# Nanobody variants against a Corynebacterium RelE family toxin

The target was a RelE family toxin from a Corynebacterium type II toxin-antitoxin system. The binding site spanned helix, strand and loop residues, combining a hydrophobic patch with acidic side chains.

Target sequence: MKFTKQATKELRKIRQGNPDIFRKIRESIKDLAENPFPNGYKKLKGEDDAYRIRVGSYRVLYTVKDAELLIEVFRVGPRGDVYKHITQ

Starting nanobody: QVQLQESGGGLVQAGGSLRLSCAASGRTFSIYTMGWFRQAPGKEREFVTAISRSGRGTNYADSVKGRFTISRDNAKNTAYLQMNSLKPEDTAVYYCAGYKGFVRPEASAYAYWGQGTQVTVSS

Predicted structure:
């Protein structure tokens, strides 16, 4: 499990502002290591093998690299915010 | 370099149960995600279920949820498929498959395949 610098910053901000939702987000991210395709996941458009899950009003955006057994979380934030920086 | 061998198939009446086993030999079993797929005559191979390397993550096809349970015993290098409340539409050749990766429903992700075991459910 790996986090980008942006995702790390976003997680710290959520922890400060809403510890209860932060805990739920952490548990959902932890579960991705066992199953990166839980109920309610969605594949994002593009070729990067990128996905998102929902935790309340928040989204967790991540990539899955099977050969490296690596999940990288690259965005965590409210629905409207996380898609602003995603381009094809 | 891992060889997979299914067992436990057979003929069973509707409503009955079977337990399939997938024994692995060769490389270390614990590094592989394991899946079960099935193929009925005249149909494409379909995903049944898969289990993560640790055994803590699972996925099930909607058609088998609540009736089938996947498990694994890494010490015995074996994955299992417990099949309860069997229906005639479960009749198929069942294949176990493995690969080094995360749980996925796509057959194309799986690198290693067993030869299959026939499951026949009579009415």
């Amino acid at each position: 499990m790996k986090f980008t610098k942006q995702a790390t910053k976003e997680l710290r901000k959520i922890r400060q502002g809403n510890p209860d939702i932060f805990r739920k987000i952490r548990e959902s991210i932890k579960d991705l290591a066992e199953n990166p395709f839980p109920n309610g996941y969605k594949k994002l458009k593009g070729e990067d093998d990128a996905y998102r899950i929902r935790v309340g009003s928040y989204r967790v955006l991540y990539t899955v690299k099977d050969a490296e057994l690596l999940i990288e979380v690259f965005r965590v934030g409210p629905r409207g915010d996380v898609y602003k920086h995603i381009t094809q | 370099q891992v060889q997979l061998q299914e067992s436990g198939g057979g003929l069973v009446q509707a409503g009955g149960s079977l337990r399939l086993s997938c024994a692995a030999s060769g490389r270390t079993f614990s590094i592989y995600t394991m899946g079960w797929f099935r193929q009925a005559p005249g149909k494409e191979r379909e995903f049944v279920t898969a289990i993560s390397r640790s055994g803590r993550g699972t996925n099930y096809a909607d058609s088998v949820k609540g009736r089938f349970t996947i498990s694994r015993d890494n010490a015995k290098n074996t994955a299992y498929l417990q099949m309860n409340s069997l229906k005639p539409e479960d009749t198929a050749v069942y294949y176990c498959a493995g690969y080094k990766g995360f749980v996925r429903p796509e057959a194309s992700a799986y690198a290693y395949w067993g030869q299959g075991t026939q499951v026949t459910v009579s009415s």

All structures and binding outcomes were computed rather than measured. Numbering is sequential along each chain, not by an antibody scheme. Every swap was made in the nanobody, and each variant was compared with its parent, the best design up to that point.

## 1. p.Arg53Lys and p.Phe102Tyr

The predicted effect of p.Arg53Lys with p.Phe102Tyr was a decrease in binding. In the parent, CDR2 Arg53 lay against target Leu69, while CDR3 Phe102 occupied a hydrophobic patch including target Pro36, Val64, Leu69, Leu70 and Ile71. The variant had no reliable pose. Tyrosine's hydroxyl may have suited that patch poorly, although the swaps were not separated.

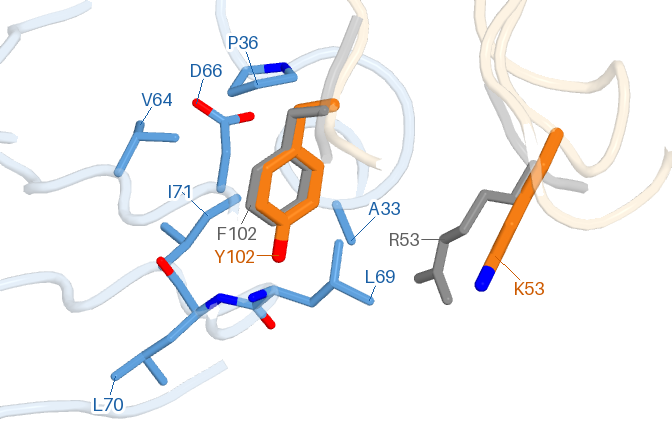
p.Arg53Lys and p.Phe102Tyr with target Pro36, Val64, Leu69 and Ile71 (old side chains gray, new orange, target residues blue). Each close-up shows one of several predicted models, with close polar atoms joined by dashes; a bond that most other predictions lack is treated as absent in the text.

## 2. p.Thr58Ile and p.Ala111Pro

With p.Thr58Ile and p.Ala111Pro in place, predicted binding fell. CDR2 Thr58 had only grazed target Asn35, and CDR3 Ala111 had no stable contact, so lost interactions did not explain the result. The pose became uncertain, possibly because proline constrained the CDR3 backbone.

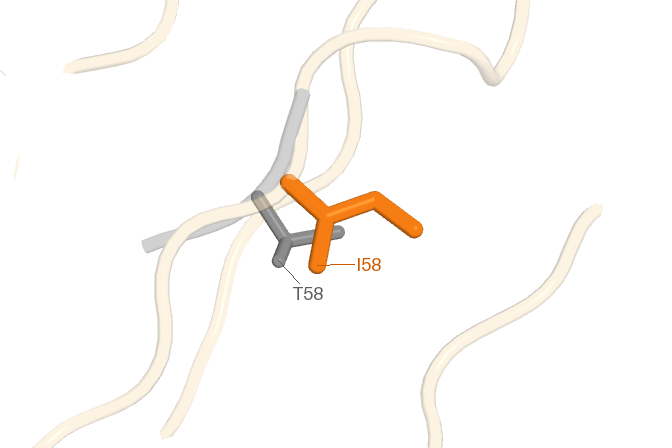
p.Thr58Ile, with no target residue close enough to draw.

## 3. p.Tyr99Phe and p.Ala109Arg

Compared with the parent, p.Tyr99Phe and p.Ala109Arg in CDR3 produced tighter predicted binding. Phe99 lost tyrosine's hydrogen bond to target Asp66 but still packed there, whereas binder Arg104 stopped doing so. Arg109 formed salt bridges with target Asp49 and Asp66, which alanine had not engaged. Added positive charge plausibly suited this acidic area, but neither swap was isolated. Both were carried forward.

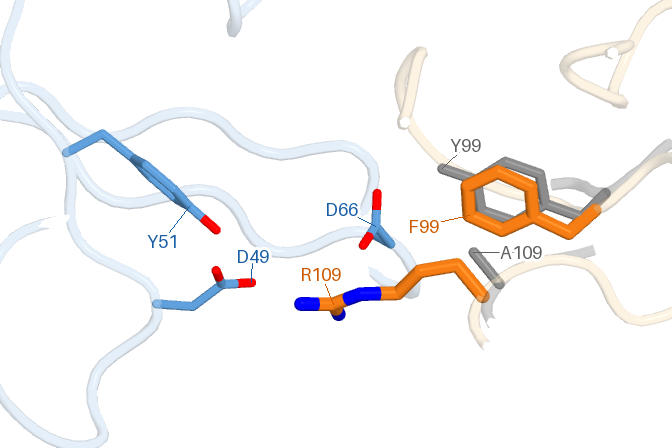
p.Tyr99Phe and p.Ala109Arg with target Asp49, Tyr51 and Asp66.

## 4. p.Arg53Gln and p.Arg56Leu

Placed in the parent's CDR2, p.Arg53Gln and p.Arg56Leu shifted modelled binding unfavorably. Arg53 had contacted target Leu69, and Arg56 had packed against target Glu34 and formed a salt bridge with it. Leucine cannot pair with a carboxylate, which may partly explain why no dependable pose emerged.

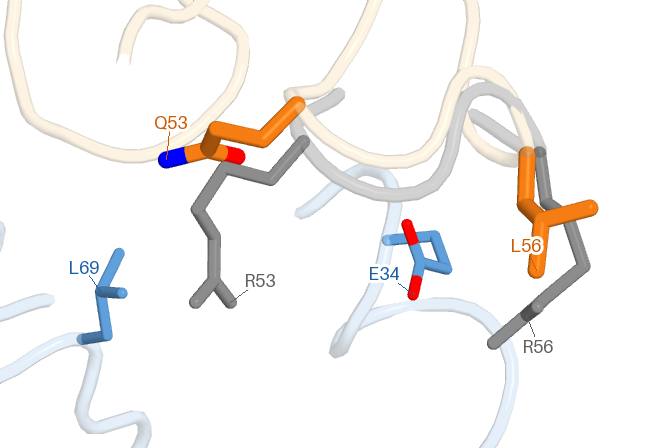
p.Arg53Gln and p.Arg56Leu with target Glu34 and Leu69.

## 5. p.Ser54Asn and p.Gly101Asn

The computed change for p.Ser54Asn with p.Gly101Asn was a large decrease in binding. CDR2 Ser54 had hydrogen-bonded to target Glu34, and CDR3 Gly101 had brushed target Asp66 and Leu69. Both swaps added bulk near the target, and either might have unsettled the pose, which could not be assigned reliably.

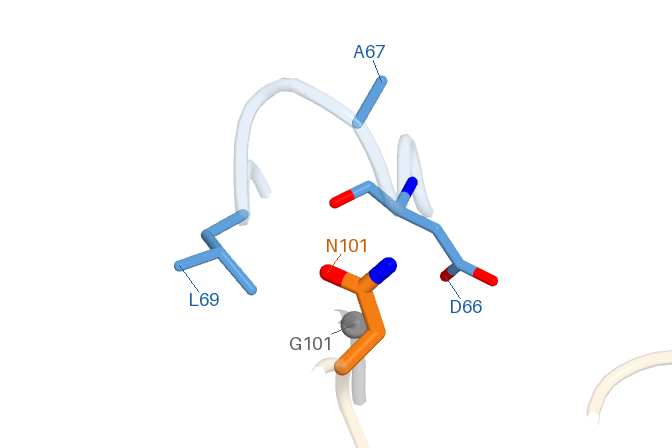
p.Gly101Asn with target Asp66, Ala67 and Leu69.

## 6. p.Arg56Asp and p.Phe102Asp

With p.Arg56Asp and p.Phe102Asp, predicted binding fell sharply. The first replaced the salt-bridge partner of target Glu34 with a like charge. The second put a carboxylate in place of the ring that filled the hydrophobic patch. Repulsion and the cost of burying charge could each explain the lack of a credible pose.

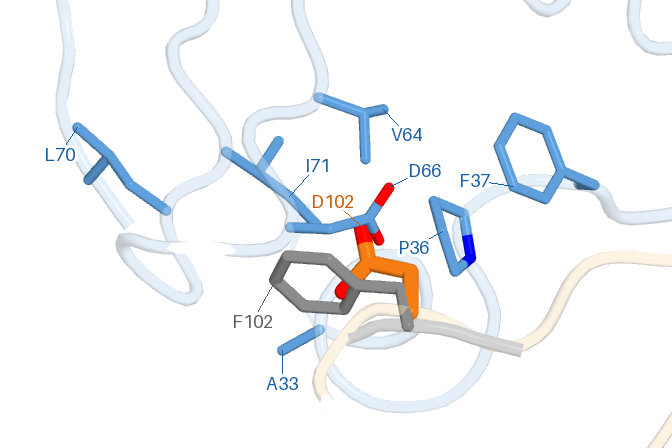
p.Phe102Asp, laid onto the parent's pose, with target Pro36, Val64, Asp66 and Ile71.

## 7. p.Ser52Lys and p.Arg109Leu

Relative to the parent, p.Ser52Lys and p.Arg109Leu gave much looser modelled binding. CDR2 Ser52 had hydrogen-bonded to target Glu34, and Arg109 had paired with target Asp49 and Asp66. No trustworthy pose was found. Lysine may have crowded serine's position, or leucine may have suited the acidic surface poorly.

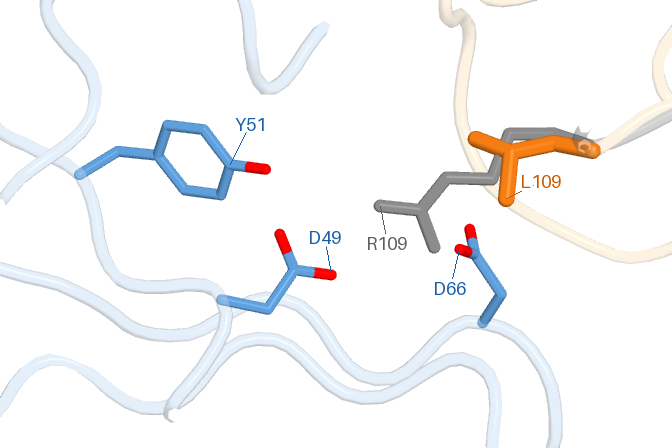
p.Arg109Leu, laid onto the parent's pose, with target Asp49, Tyr51 and Asp66.

## 8. p.Gly57Ser and p.Arg104Pro

Introducing p.Gly57Ser and p.Arg104Pro moved predicted binding strongly in the unfavorable direction. CDR2 Gly57 had made only glancing contact with target Glu34. CDR3 Arg104 had packed against target Phe37, formed salt bridges with Asp49 and Asp66, and hydrogen-bonded to Tyr51. Proline lacks that charge and reach, a likely contributor to the unresolved pose.

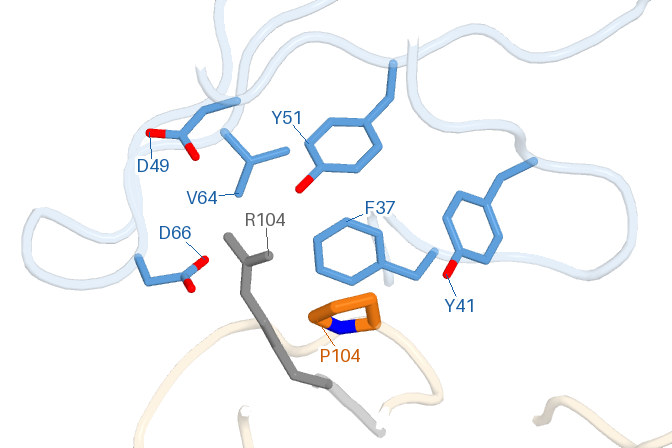
p.Arg104Pro with target Phe37, Asp49, Tyr51 and Asp66.

## 9. p.Arg104Thr

The predicted result of p.Arg104Thr was a large decrease in binding. This swap alone left the pose undefined. Threonine is polar but short and neutral, suggesting that arginine's length and charge were needed to engage target Asp49, Tyr51 and Asp66.

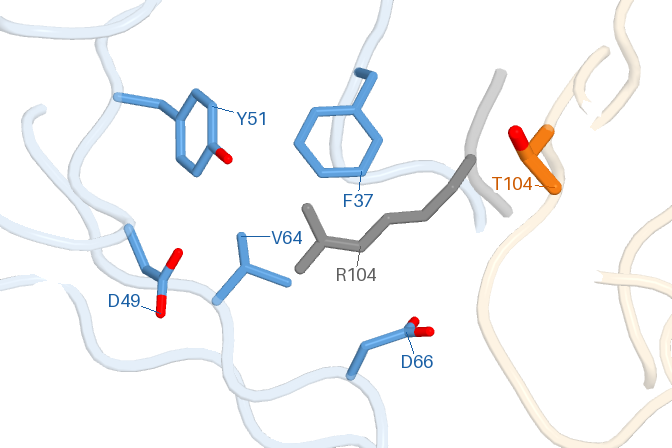
p.Arg104Thr with target Phe37, Asp49, Tyr51 and Asp66.

## 10. p.Gly101Leu

With p.Gly101Leu in place, computed binding dropped steeply. Glycine's slight contact with target Asp66 and Leu69 could not account for this, yet no reliable pose remained. The position probably lacked room for a side chain or required a backbone conformation favored by glycine.

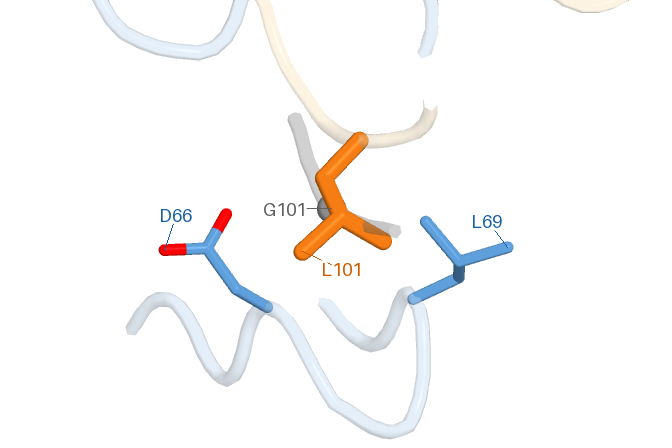
p.Gly101Leu with target Asp66 and Leu69.

## 11. p.Ser52Ala and p.Arg104Trp

Against the parent, p.Ser52Ala and p.Arg104Trp produced far looser predicted binding. Alanine removed the hydroxyl at a position that had hydrogen-bonded to target Glu34. Tryptophan offered bulk but no charge for target Asp49 and Asp66. The pose was again uncertain, and in light of variant 9, losing Arg104 may have been enough.

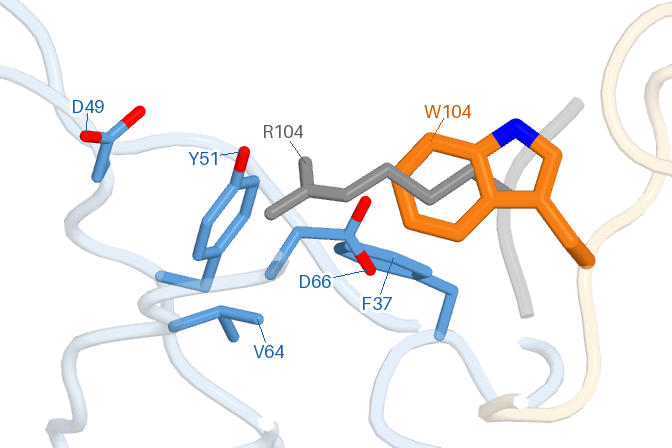
p.Arg104Trp with target Phe37, Asp49, Tyr51 and Asp66.

## 12. p.Asn59Ile and p.Gly101His

In the parent, p.Asn59Ile and p.Gly101His shifted modelled binding very unfavorably. CDR2 Asn59 had only skimmed target Asn35 and Phe37, and Gly101 had likewise made little contact. The absence of a dependable pose matched the earlier Gly101 replacements, although Ile59 may have contributed.

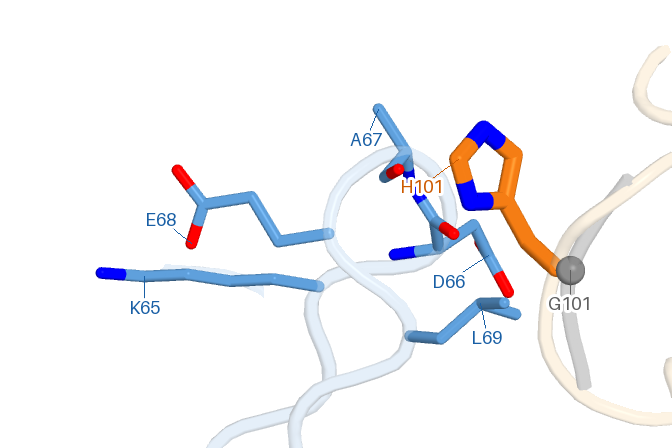
p.Gly101His, laid onto the parent's pose, with target Asp66, Ala67 and Leu69.

## 13. p.Arg53Ile

For p.Arg53Ile, the predicted change in binding was negligible. Isoleucine packed against target Leu69 as arginine had, suggesting that this contact relied on nonpolar atoms rather than charge. The swap was not retained.

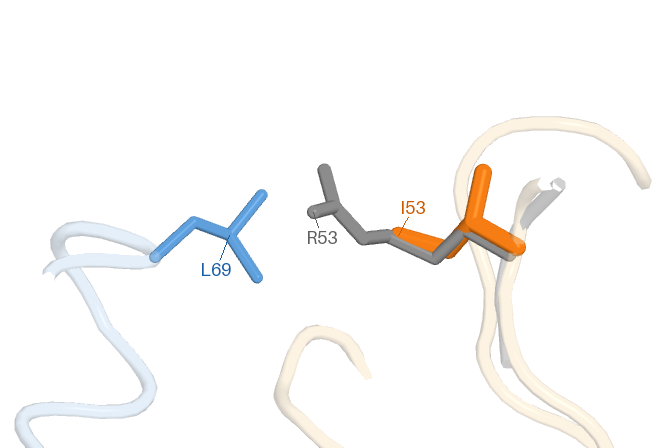
p.Arg53Ile with target Leu69.

## 14. p.Thr58Ile and p.Arg109Lys

With p.Thr58Ile and p.Arg109Lys, predicted binding stayed roughly level. The backbone hydrogen bond from Thr58 to target Asn35 in this parent faded to a light touch, and Lys109 did not sustain arginine's salt bridges. Those bridges therefore appeared dispensable, though lysine's charge may still have complemented the acidic surface. Neither swap was kept.

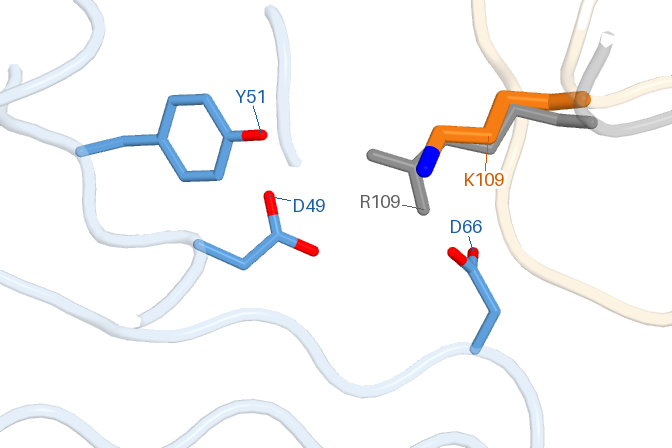
p.Arg109Lys with target Asp49, Tyr51 and Asp66.

## 15. p.Val103Thr

Compared with the parent, p.Val103Thr in CDR3 produced tighter computed binding. Valine had rested loosely beside target Glu34 through Phe37, whereas threonine hydrogen-bonded to Asn35. Adding a hydroxyl with little change in size probably suited this polar neighbor. The swap was carried forward.

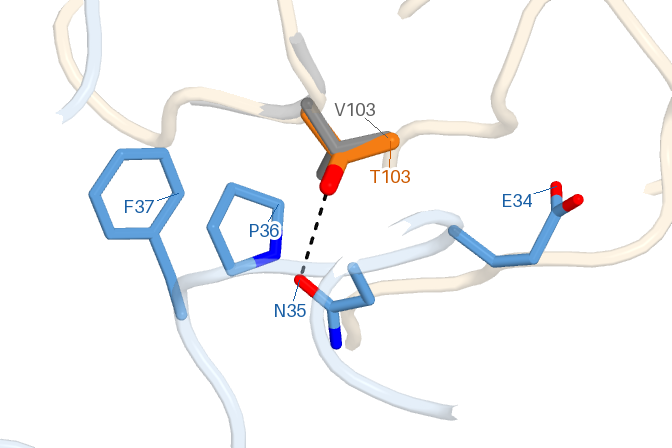
p.Val103Thr with target Glu34, Asn35, Pro36 and Phe37.

## 16. p.Thr58Ile

Placed alone in the parent, p.Thr58Ile left predicted binding about where it was. The hydrogen bond to target Asn35 persisted, consistent with its use of the binder's backbone. Binder Arg53 and Lys100 lost their packing against target Leu69 without evident cost. The parent was unchanged.

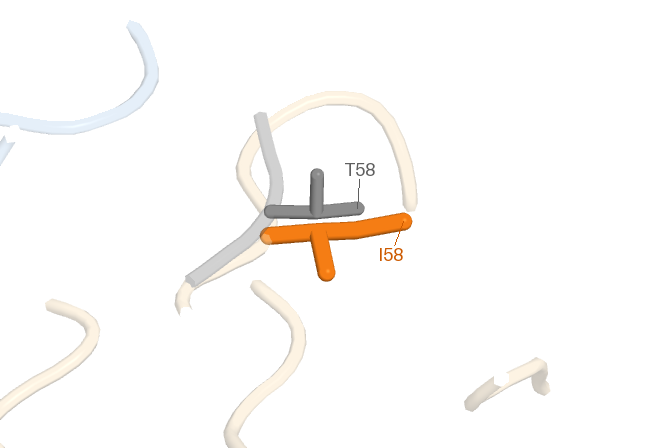
p.Thr58Ile, with no target residue near enough to show.

## 17. p.Tyr32Asn and p.Thr58Ile

The predicted effect of p.Tyr32Asn with p.Thr58Ile was an increase in binding. CDR1 Tyr32 had lacked a stable contact, but Asn32 packed against target Leu69, which binder Arg53 and Lys100 no longer did. Ile58 kept the backbone bond to target Asn35. Binder Asn59 gained a hydrogen bond to that residue, Lys100 met target Ala67, and Arg104 replaced Phe102 in packing against target Asp66.

Because p.Thr58Ile alone had been neutral, the gain probably came from Asn32, at least alongside Ile58. The smaller residue may have let the loops settle differently. Both swaps were carried forward.

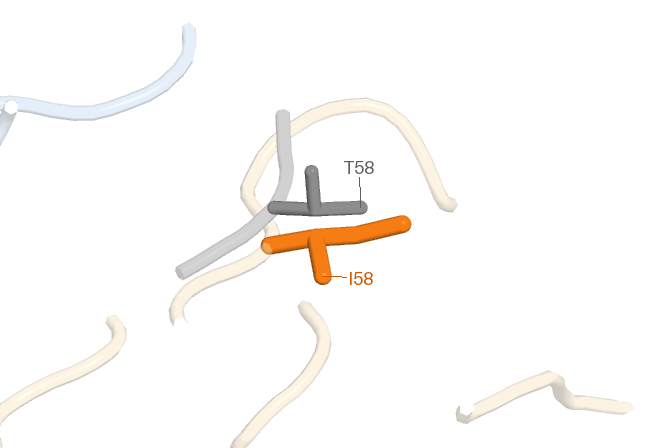
p.Thr58Ile, with no target residue within drawing range.

## 18. p.Ser54Asn and p.Phe102Leu

With p.Ser54Asn and p.Phe102Leu, modelled binding fell. Asn54 lost serine's now marginal contact with target Glu34. Leu102 kept the backbone hydrogen bond to target Asp66 and most of the hydrophobic patch, but missed Leu70. Binder Arg56 also disengaged from target Glu34, and Lys100 from Ala67. New contacts, including binder Asp62 with target Asn39, evidently did not compensate. Either swap could have been responsible.

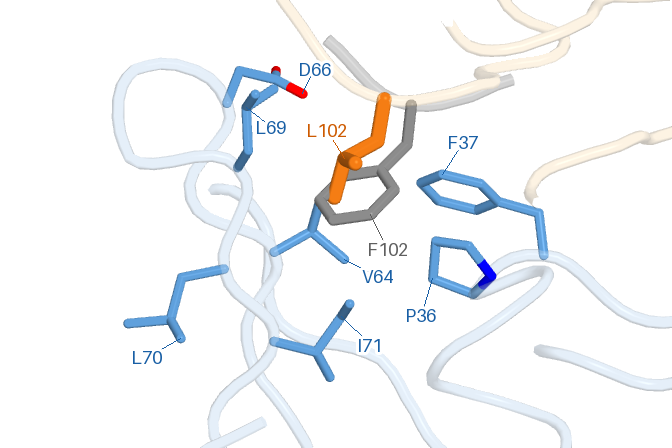
p.Phe102Leu with target Pro36, Val64, Leu69, Leu70 and Ile71.

## Final design and target preferences

Variant 17 was the overall best, carrying p.Tyr32Asn, p.Thr58Ile, p.Tyr99Phe, p.Val103Thr and p.Ala109Arg. It was predicted to bind far better than the starting nanobody, with moderate confidence in its interface.

Final sequence: QVQLQESGGGLVQAGGSLRLSCAASGRTFSINTMGWFRQAPGKEREFVTAISRSGRGINYADSVKGRFTISRDNAKNTAYLQMNSLKPEDTAVYYCAGFKGFTRPEASRYAYWGQGTQVTVSS

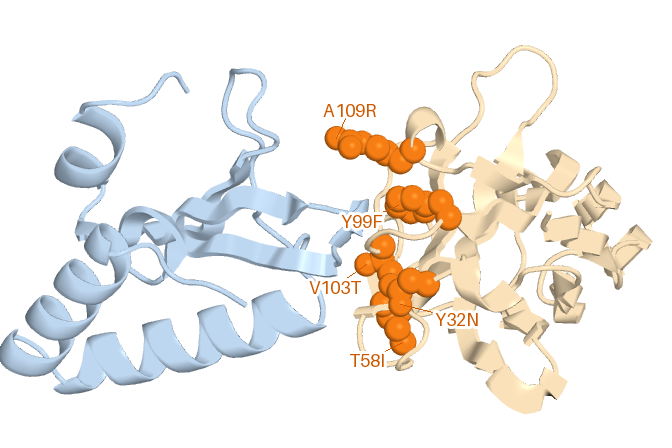
The final complex, with the target pale blue, the binder pale orange and side chains differing from the start as orange spheres.

The predictions favored an interface centered on the binder's CDR3. Single swaps most clearly supported Gly101 and a long, positive Arg104 facing target Asp49, Tyr51 and Asp66. Phe102 covered the hydrophobic patch, and Arg56 paired with target Glu34, although both were replaced only in paired swaps. Arg109 reinforced the acidic site, where lysine also appeared tolerable.

At the margins, the models favored a small Asn32 beside target Leu69 and a hydroxyl-bearing Thr103, although its bond to target Asn35 was not among the final design's steady contacts. Positions 53 and 58 accepted isoleucine. The predictions argued against adding a side chain at 101 or removing the charge at 104 and, less conclusively, against acidic or nonpolar residues at 56 and polar or smaller ones at 102.